Q: What is the target?

A: It is a DUF1566 domain-containing protein from Betaproteobacteria, and the sequence may cover just one domain. The binder is a 71-residue minibinder. Structures and changes in binding all come from computer predictions rather than laboratory measurements.

Q: These are the starting sequences.

Target: MFTLACANVPSASAEATIQEGRLAASGPLVYDPKTNLTWQRCALGQRWSPSGERCDGEPARITFDEAKTLESKGWRVPTLDELMSIVMKDRMPTIDSQAFPDTFPVYFWATDNRDRSSAWYVLFENGRSNHYFPPRTNRDAVRFVRTGPWTKDAGPRPPGHSRKP

Binder: MLSEIEEQFGERGDPRRRRFYRRAKRLAERFKRTKDPDEDRQIIHALFAEAKRLGISERDAYRLFRVLLRQ

Folding the sequences together gives this model.
Amino acid sequence: MFTLACANVPSASAEATIQEGRLAASGPLVYDPKTNLTWQRCALGQRWSPSGERCDGEPARITFDEAKTLESKGWRVPTLDELMSIVMKDRMPTIDSQAFPDTFPVYFWATDNRDRSSAWYVLFENGRSNHYFPPRTNRDAVRFVRTGPWTKDAGPRPPGHSRKP
Amino acid sequence: MLSEIEEQFGERGDPRRRRFYRRAKRLAERFKRTKDPDEDRQIIHALFAEAKRLGISERDAYRLFRVLLRQ
């Protein structure tokens, strides 16, 4: 009587990890197929906890120039459009808290969409952005992003994934 | 109706938690009303400064703040 349903349990394979507009979390990384961006799951300064599936510690609060200095291996400060793409106005905080656990209510740096030397910031408490003008003395958080899907063999490493001596 | 986090800041017991709850409630109401991003920053800073003063962890502080914002 039953057909495909017995061999293919819908709750497991058909709803895997990716839906349009839905973030796909894998360990310390989050892939967004809608934008083709891979995000570090934890803000800089936090540490991914596999057993708790959370981001331990507090985000580092650094200047925009310091954040730009820490870019490496494709990891960069997101543009404003990129950072706003993970804002979800239908909830509070305005971010997918399962994909991005422990997102503190602090400002997150973004670059201007056209001038990557110019700074913006976003607050996920309300999903608002604002342009930051000189002097750049504010110390805010950063969530690094990289273009392209995550891969295990060549995938980006979030700061909390690398071991410090 | 009280959430689990609001119960941790209830009327009986710890005066520091009760003081934080009252302050956080006022800050949440300002945050909901403000349209000024600079005031947003001031409110968040005040929340964490009060939490530190009263021995409340930043994690507990923001969890309570978020519950209050949802009201």

Where do they meet?

A: Mainly the binder's third and fourth helices lie against target loops carrying M92, P93, D102 through Y107, E125 and D140, and strands carrying L123, R128 and N130. Each mutant is compared with the reference, the best design so far.

Q: What does K35R+P37R do to the starting binder?

A: Binder K35, in a loop, grazes target R128, while P37, in helix 3, rests on target N130 and hydrogen-bonds through its backbone to Y107. The mutant ranks far worse, and no reliable binding arrangement emerges. Extra positive charge near target R128 may be unwelcome, or the helix may need its proline.

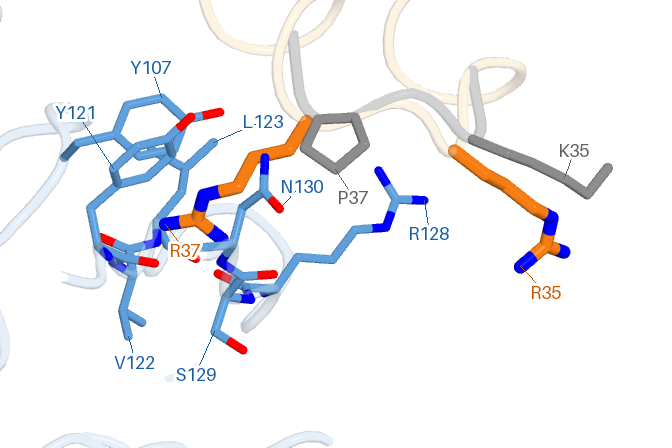
P37R and K35R are overlaid on the reference pose near target Y107, R128 and N130, with old side chains gray, new ones orange and target residues blue. These views use one predicted model apiece and draw its polar contacts as dashes; the text goes by what most predictions agree on, which may be fewer bonds.

Q: And T34S+Y62A?

A: The backbone of binder loop residue T34 hydrogen-bonds to target R128, and Y62, in helix 4, lies against target F104 and P105. This pair ranks better and becomes the reference. S34 keeps the bond, while A62 touches only P105. Binder F48 and F65 gain contacts with target V106 and P105, though other contacts fade. The helices may settle differently, but neither replacement can be credited alone.

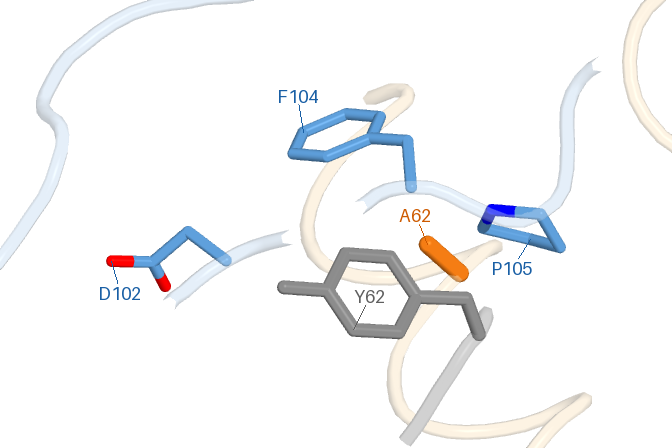
Y62A is shown beside target D102, F104 and P105.

Q: What about I44K+R70L?

A: Binder I44, in helix 3, sits on target P105. R70, in helix 4, lies along target M92 and hydrogen-bonds to its backbone. The combination is predicted to be very harmful, leaving the binder's placement uncertain. Lysine probably suits the nonpolar proline poorly, and leucine cannot supply arginine's hydrogen bond.

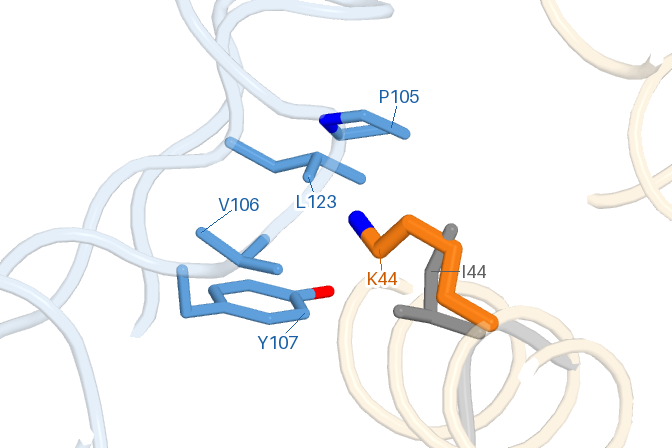
I44K is superimposed on the reference pose by target P105, V106 and L123.

Q: How does R41E+L69A fare?

A: Binder R41, in helix 3, contacts target Y107 and Y121 and forms a salt bridge with D140. L69, in helix 4, touches target M92 and E125. The mutant ranks far worse, with no dependable model of the complex. Glutamate would likely repel target D140, while alanine covers less of M92.

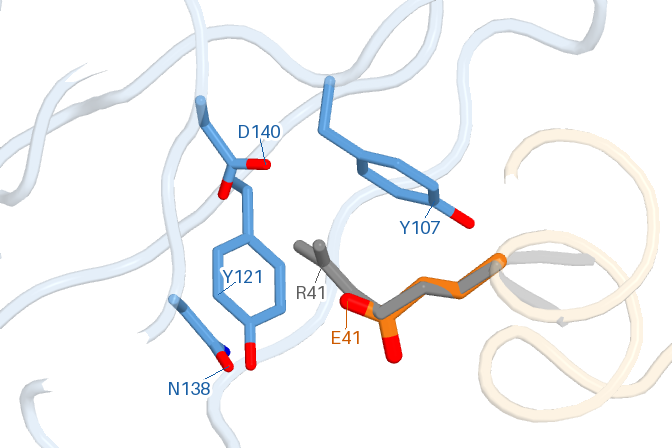
R41E is overlaid on the reference pose near target Y107, Y121 and D140.

Q: What happens with R19E?

A: Binder R19, in helix 2, has no lasting contact with the target. The replacement is predicted to be helpful and joins the reference. E19 makes no steady contact either, so the interface offers no clear explanation. Glutamate might stabilize the binder by easing repulsion in an arginine-rich stretch.

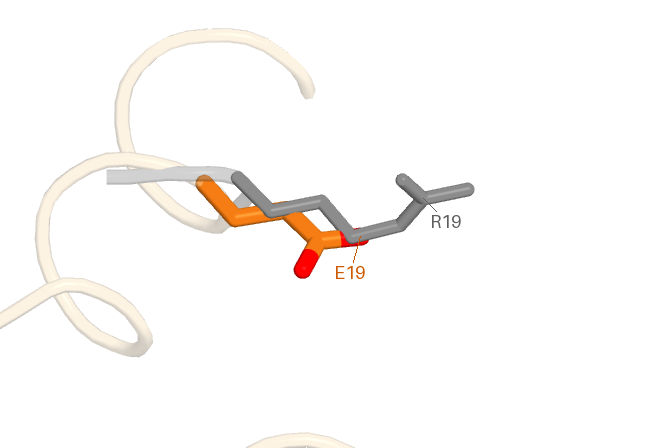
R19E is shown with no target residue near enough to draw.

Q: And R41A+R66Y?

A: Binder R41 now touches target Y107 and N138, bonds to Y107 through its backbone and pairs with D140. R66, in helix 4, lies on target M92 and P93, hydrogen-bonds to the T103 backbone and pairs with E125. Together the replacements rank far worse and yield no convincing pose. Removing two salt bridges at once is a plausible cause.

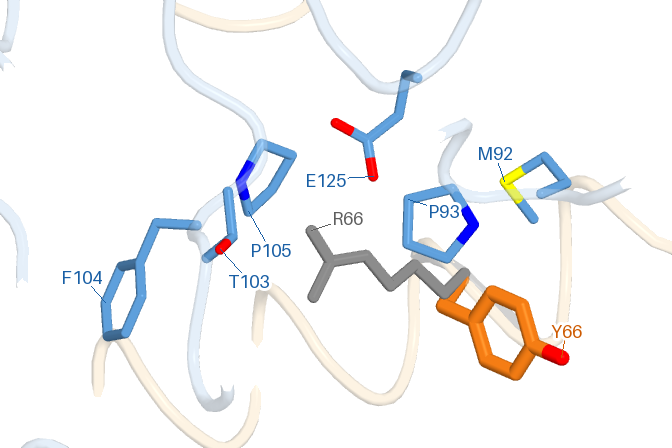
R66Y is laid over the reference pose among target M92, P93, T103 and E125.

Q: What about R41E+L69F?

A: Binder R41 pairs with target D140 beside Y107, and L69 touches target M92 and E125. This mutant ranks far worse, without a trustworthy placement. Both a smaller and a larger residue at 69 have now fared badly alongside R41E, which suggests the shared charge reversal is responsible.

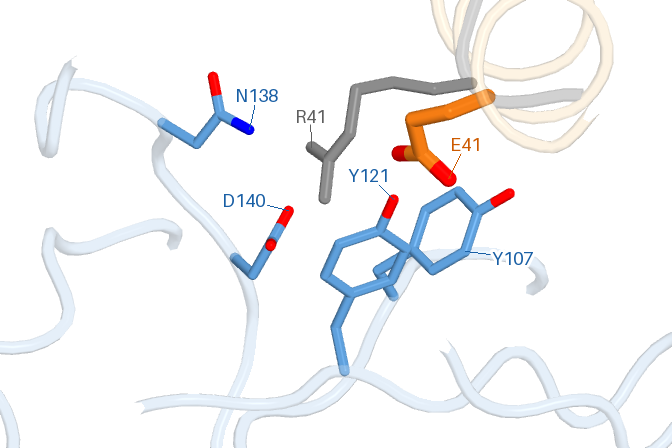
R41E is superimposed on the reference pose by target Y107, N138 and D140.

Q: What does F48Y+A62Y do?

A: Binder F48, in helix 3, rests on target P105 and V106, and A62 touches P105. The pair ranks better and is carried forward. Y48 keeps both contacts and adds a hydrogen bond to the target's P105 backbone, while the restored Y62 reaches target F104 again. Either could help: one adds a polar link to an existing ring contact, and the other covers more nonpolar surface.

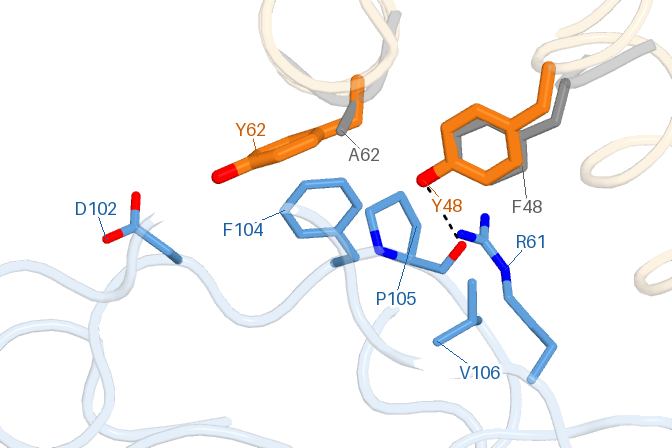
F48Y and A62Y are shown around target F104, P105 and V106.

Q: And Y48F+R59E?

A: Binder Y48 bonds to the target's P105 backbone. R59, in helix 4, hydrogen-bonds to the backbone of target C55 and G57, touches F104 and pairs with D102. The change is predicted to be very harmful, and the pose becomes unreliable. Earlier references accommodate F48, so the likelier cause is glutamate facing target D102 and backbone oxygens.

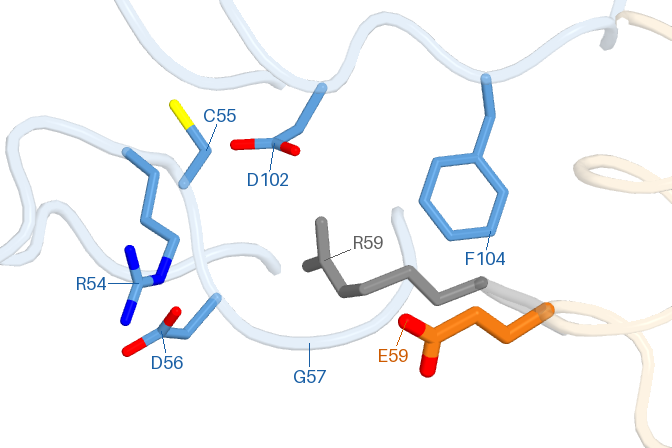
R59E is shown near target C55, G57, D102 and F104.

Q: How does Y62R fare?

A: Binder Y62 covers target F104 and P105. Arginine ranks far worse, with no well-defined complex. Since alanine is tolerated here in an earlier reference, losing the ring is probably not the whole reason. A long, charged side chain seems ill suited to this nonpolar patch.

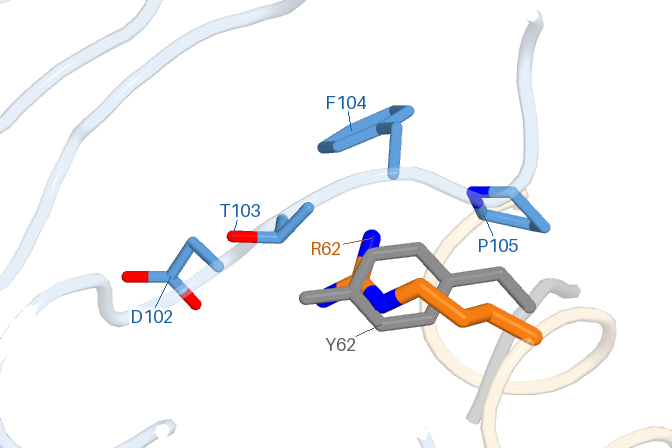
Y62R is shown beside target F104 and P105.

Q: What about P37N+R59V?

A: Binder P37 meets target Y107 and N130, while R59 links target C55, G57 and D102. The mutant ranks far worse and has no credible docked arrangement. Valine cannot reproduce arginine's polar bonds, though losing the proline may also contribute.

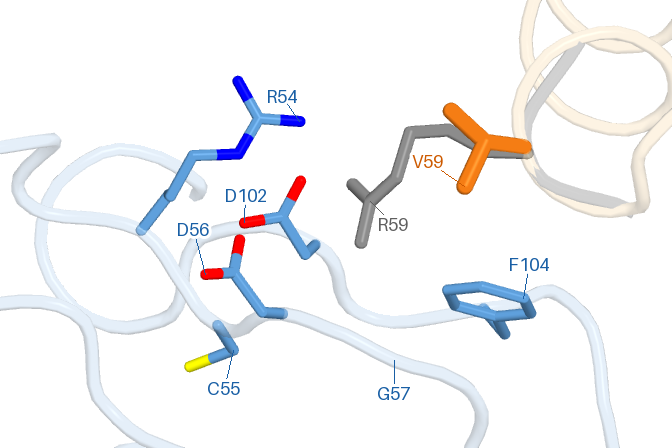
R59V is overlaid on the reference pose near target C55, G57 and D102.

Q: And P37T+R63W?

A: Binder P37 contacts target Y107 and N130, whereas R63, in helix 4, has no consistent partner. The pair is predicted to be very harmful. Yet T37 keeps the original contacts, touches target R128 and adds a hydrogen bond to N130, while W63 makes no steady contact. These contacts do not explain the drop. Proline's rigidity may matter, but its effect is not isolated.

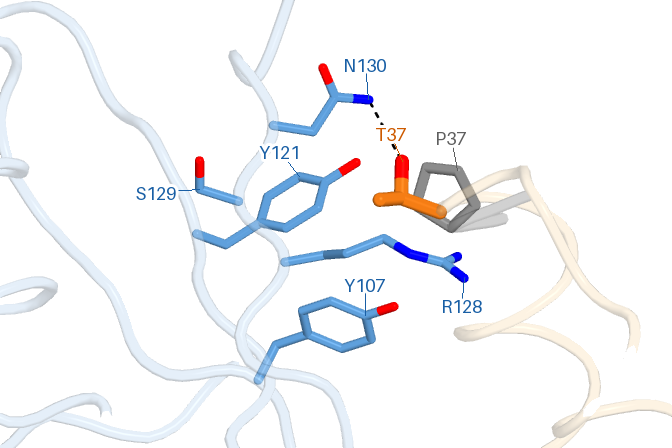
P37T is shown by target Y107, R128 and N130.

Q: What happens with Y48H+Y62R?

A: Both binder tyrosines rest on target P105, with Y48 also bonding to its backbone and touching V106, and Y62 reaching F104. The mutant ranks far worse, its position on the target unresolved. Y62R does this by itself, so little can be inferred about histidine at 48.

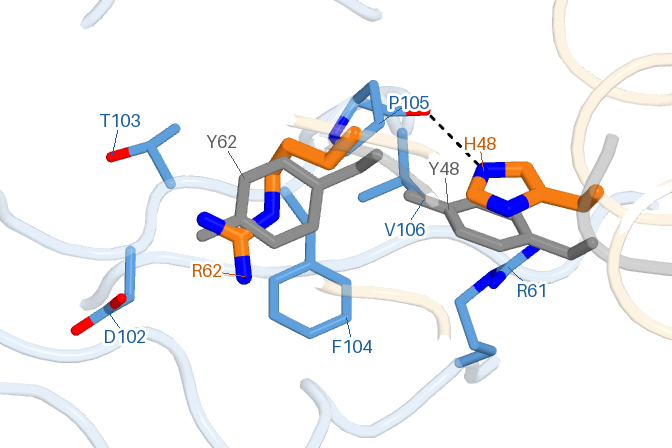
Y62R and Y48H are shown around target F104, P105 and V106.

Q: What does R41Q do?

A: Binder R41 lies against target Y107 and N138 and pairs with D140. Glutamine ranks far worse. It still touches target Y107, bonds to it through the backbone and gains a hydrogen bond to Y132, but the salt bridge is gone. Neutral hydrogen bonds apparently cannot replace that charge pairing, which also fits the glutamate and alanine mutants.

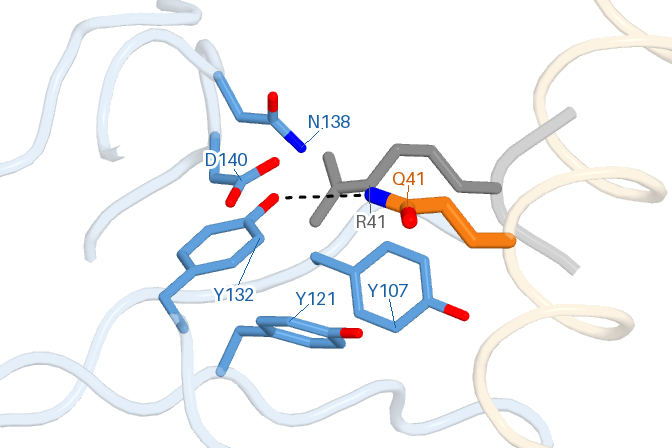
R41Q is shown among target Y107, Y132, N138 and D140.

Q: And R66Y+L69H?

A: Binder R66 contacts target M92, P93, T103 and E125, and L69 rests on M92. This combination is predicted to be very harmful. Y66 stays on target M92 and P93 and bonds to the M92 backbone, while H69 keeps M92 and hydrogen-bonds to E125. However, arginine's salt bridge and T103 bond vanish, as do the hydrogen bonds from binder Y48 and R70. The new bonds probably cannot compensate.

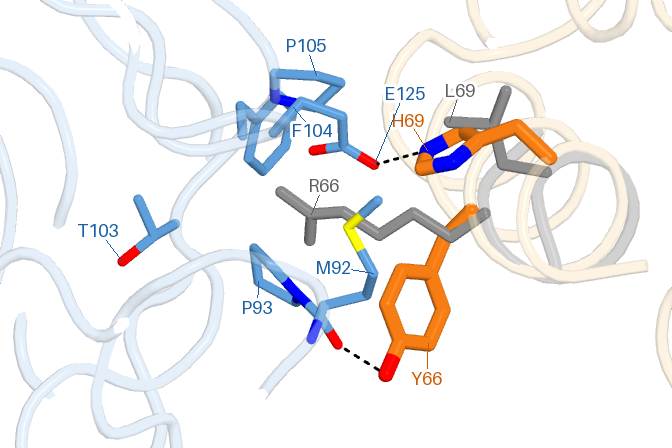
R66Y and L69H are shown near target M92, P93, T103 and E125.

Q: What about I44W+R70W?

A: Binder I44 touches target P105 and L123, and R70 lies along target M92, bonding to its backbone. The mutant ranks far worse, and its binding mode is uncertain. Tryptophan may be too bulky at 44 and poorly placed for the bond at 70.

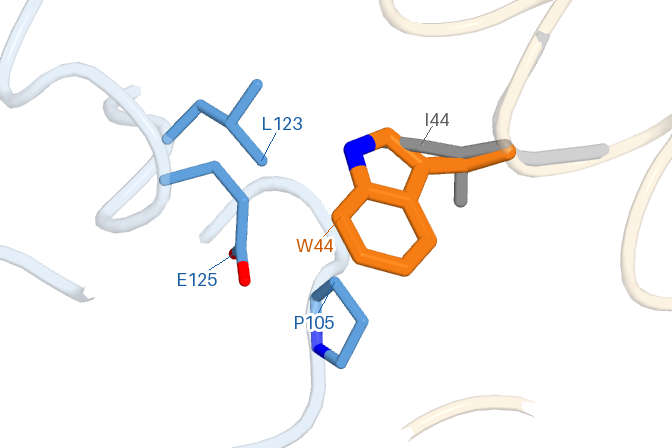
I44W is laid over the reference pose by target P105, L123 and E125.

Q: Which design is best overall?

A: The one carrying R19E+T34S+F48Y, with Y62 restored. It ranks far better than the start, and its interface is confidently predicted.

Final binder: MLSEIEEQFGERGDPRRREFYRRAKRLAERFKRSKDPDEDRQIIHALYAEAKRLGISERDAYRLFRVLLRQ

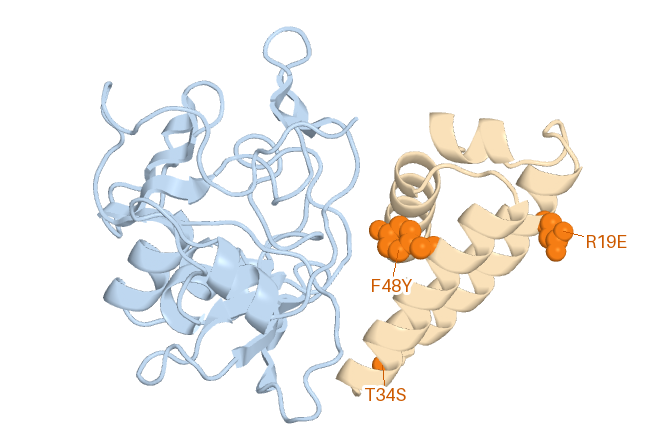
The final complex shows the target in pale blue, the binder in pale orange and side chains differing from the start as orange spheres.

Q: What does this target want from a binder?

A: The predictions favor a nonpolar center flanked by arginines. Binder I44, Y48 and Y62 surround target P105, with Y48 also bonding to its backbone, while F31 covers target L123 and L69 covers M92. Binder R41, R59 and R66 pair with target D140, D102 and E125 respectively, and R70 bonds to the target's M92 backbone. Away from the interface, glutamate is favored over arginine at binder position 19.

The clearest things to avoid are losing arginine at binder position 41 and placing it at 62, since single replacements show both. Keeping binder P37, I44, R59, R66, L69 and R70 also looks prudent, though that evidence comes only from paired replacements.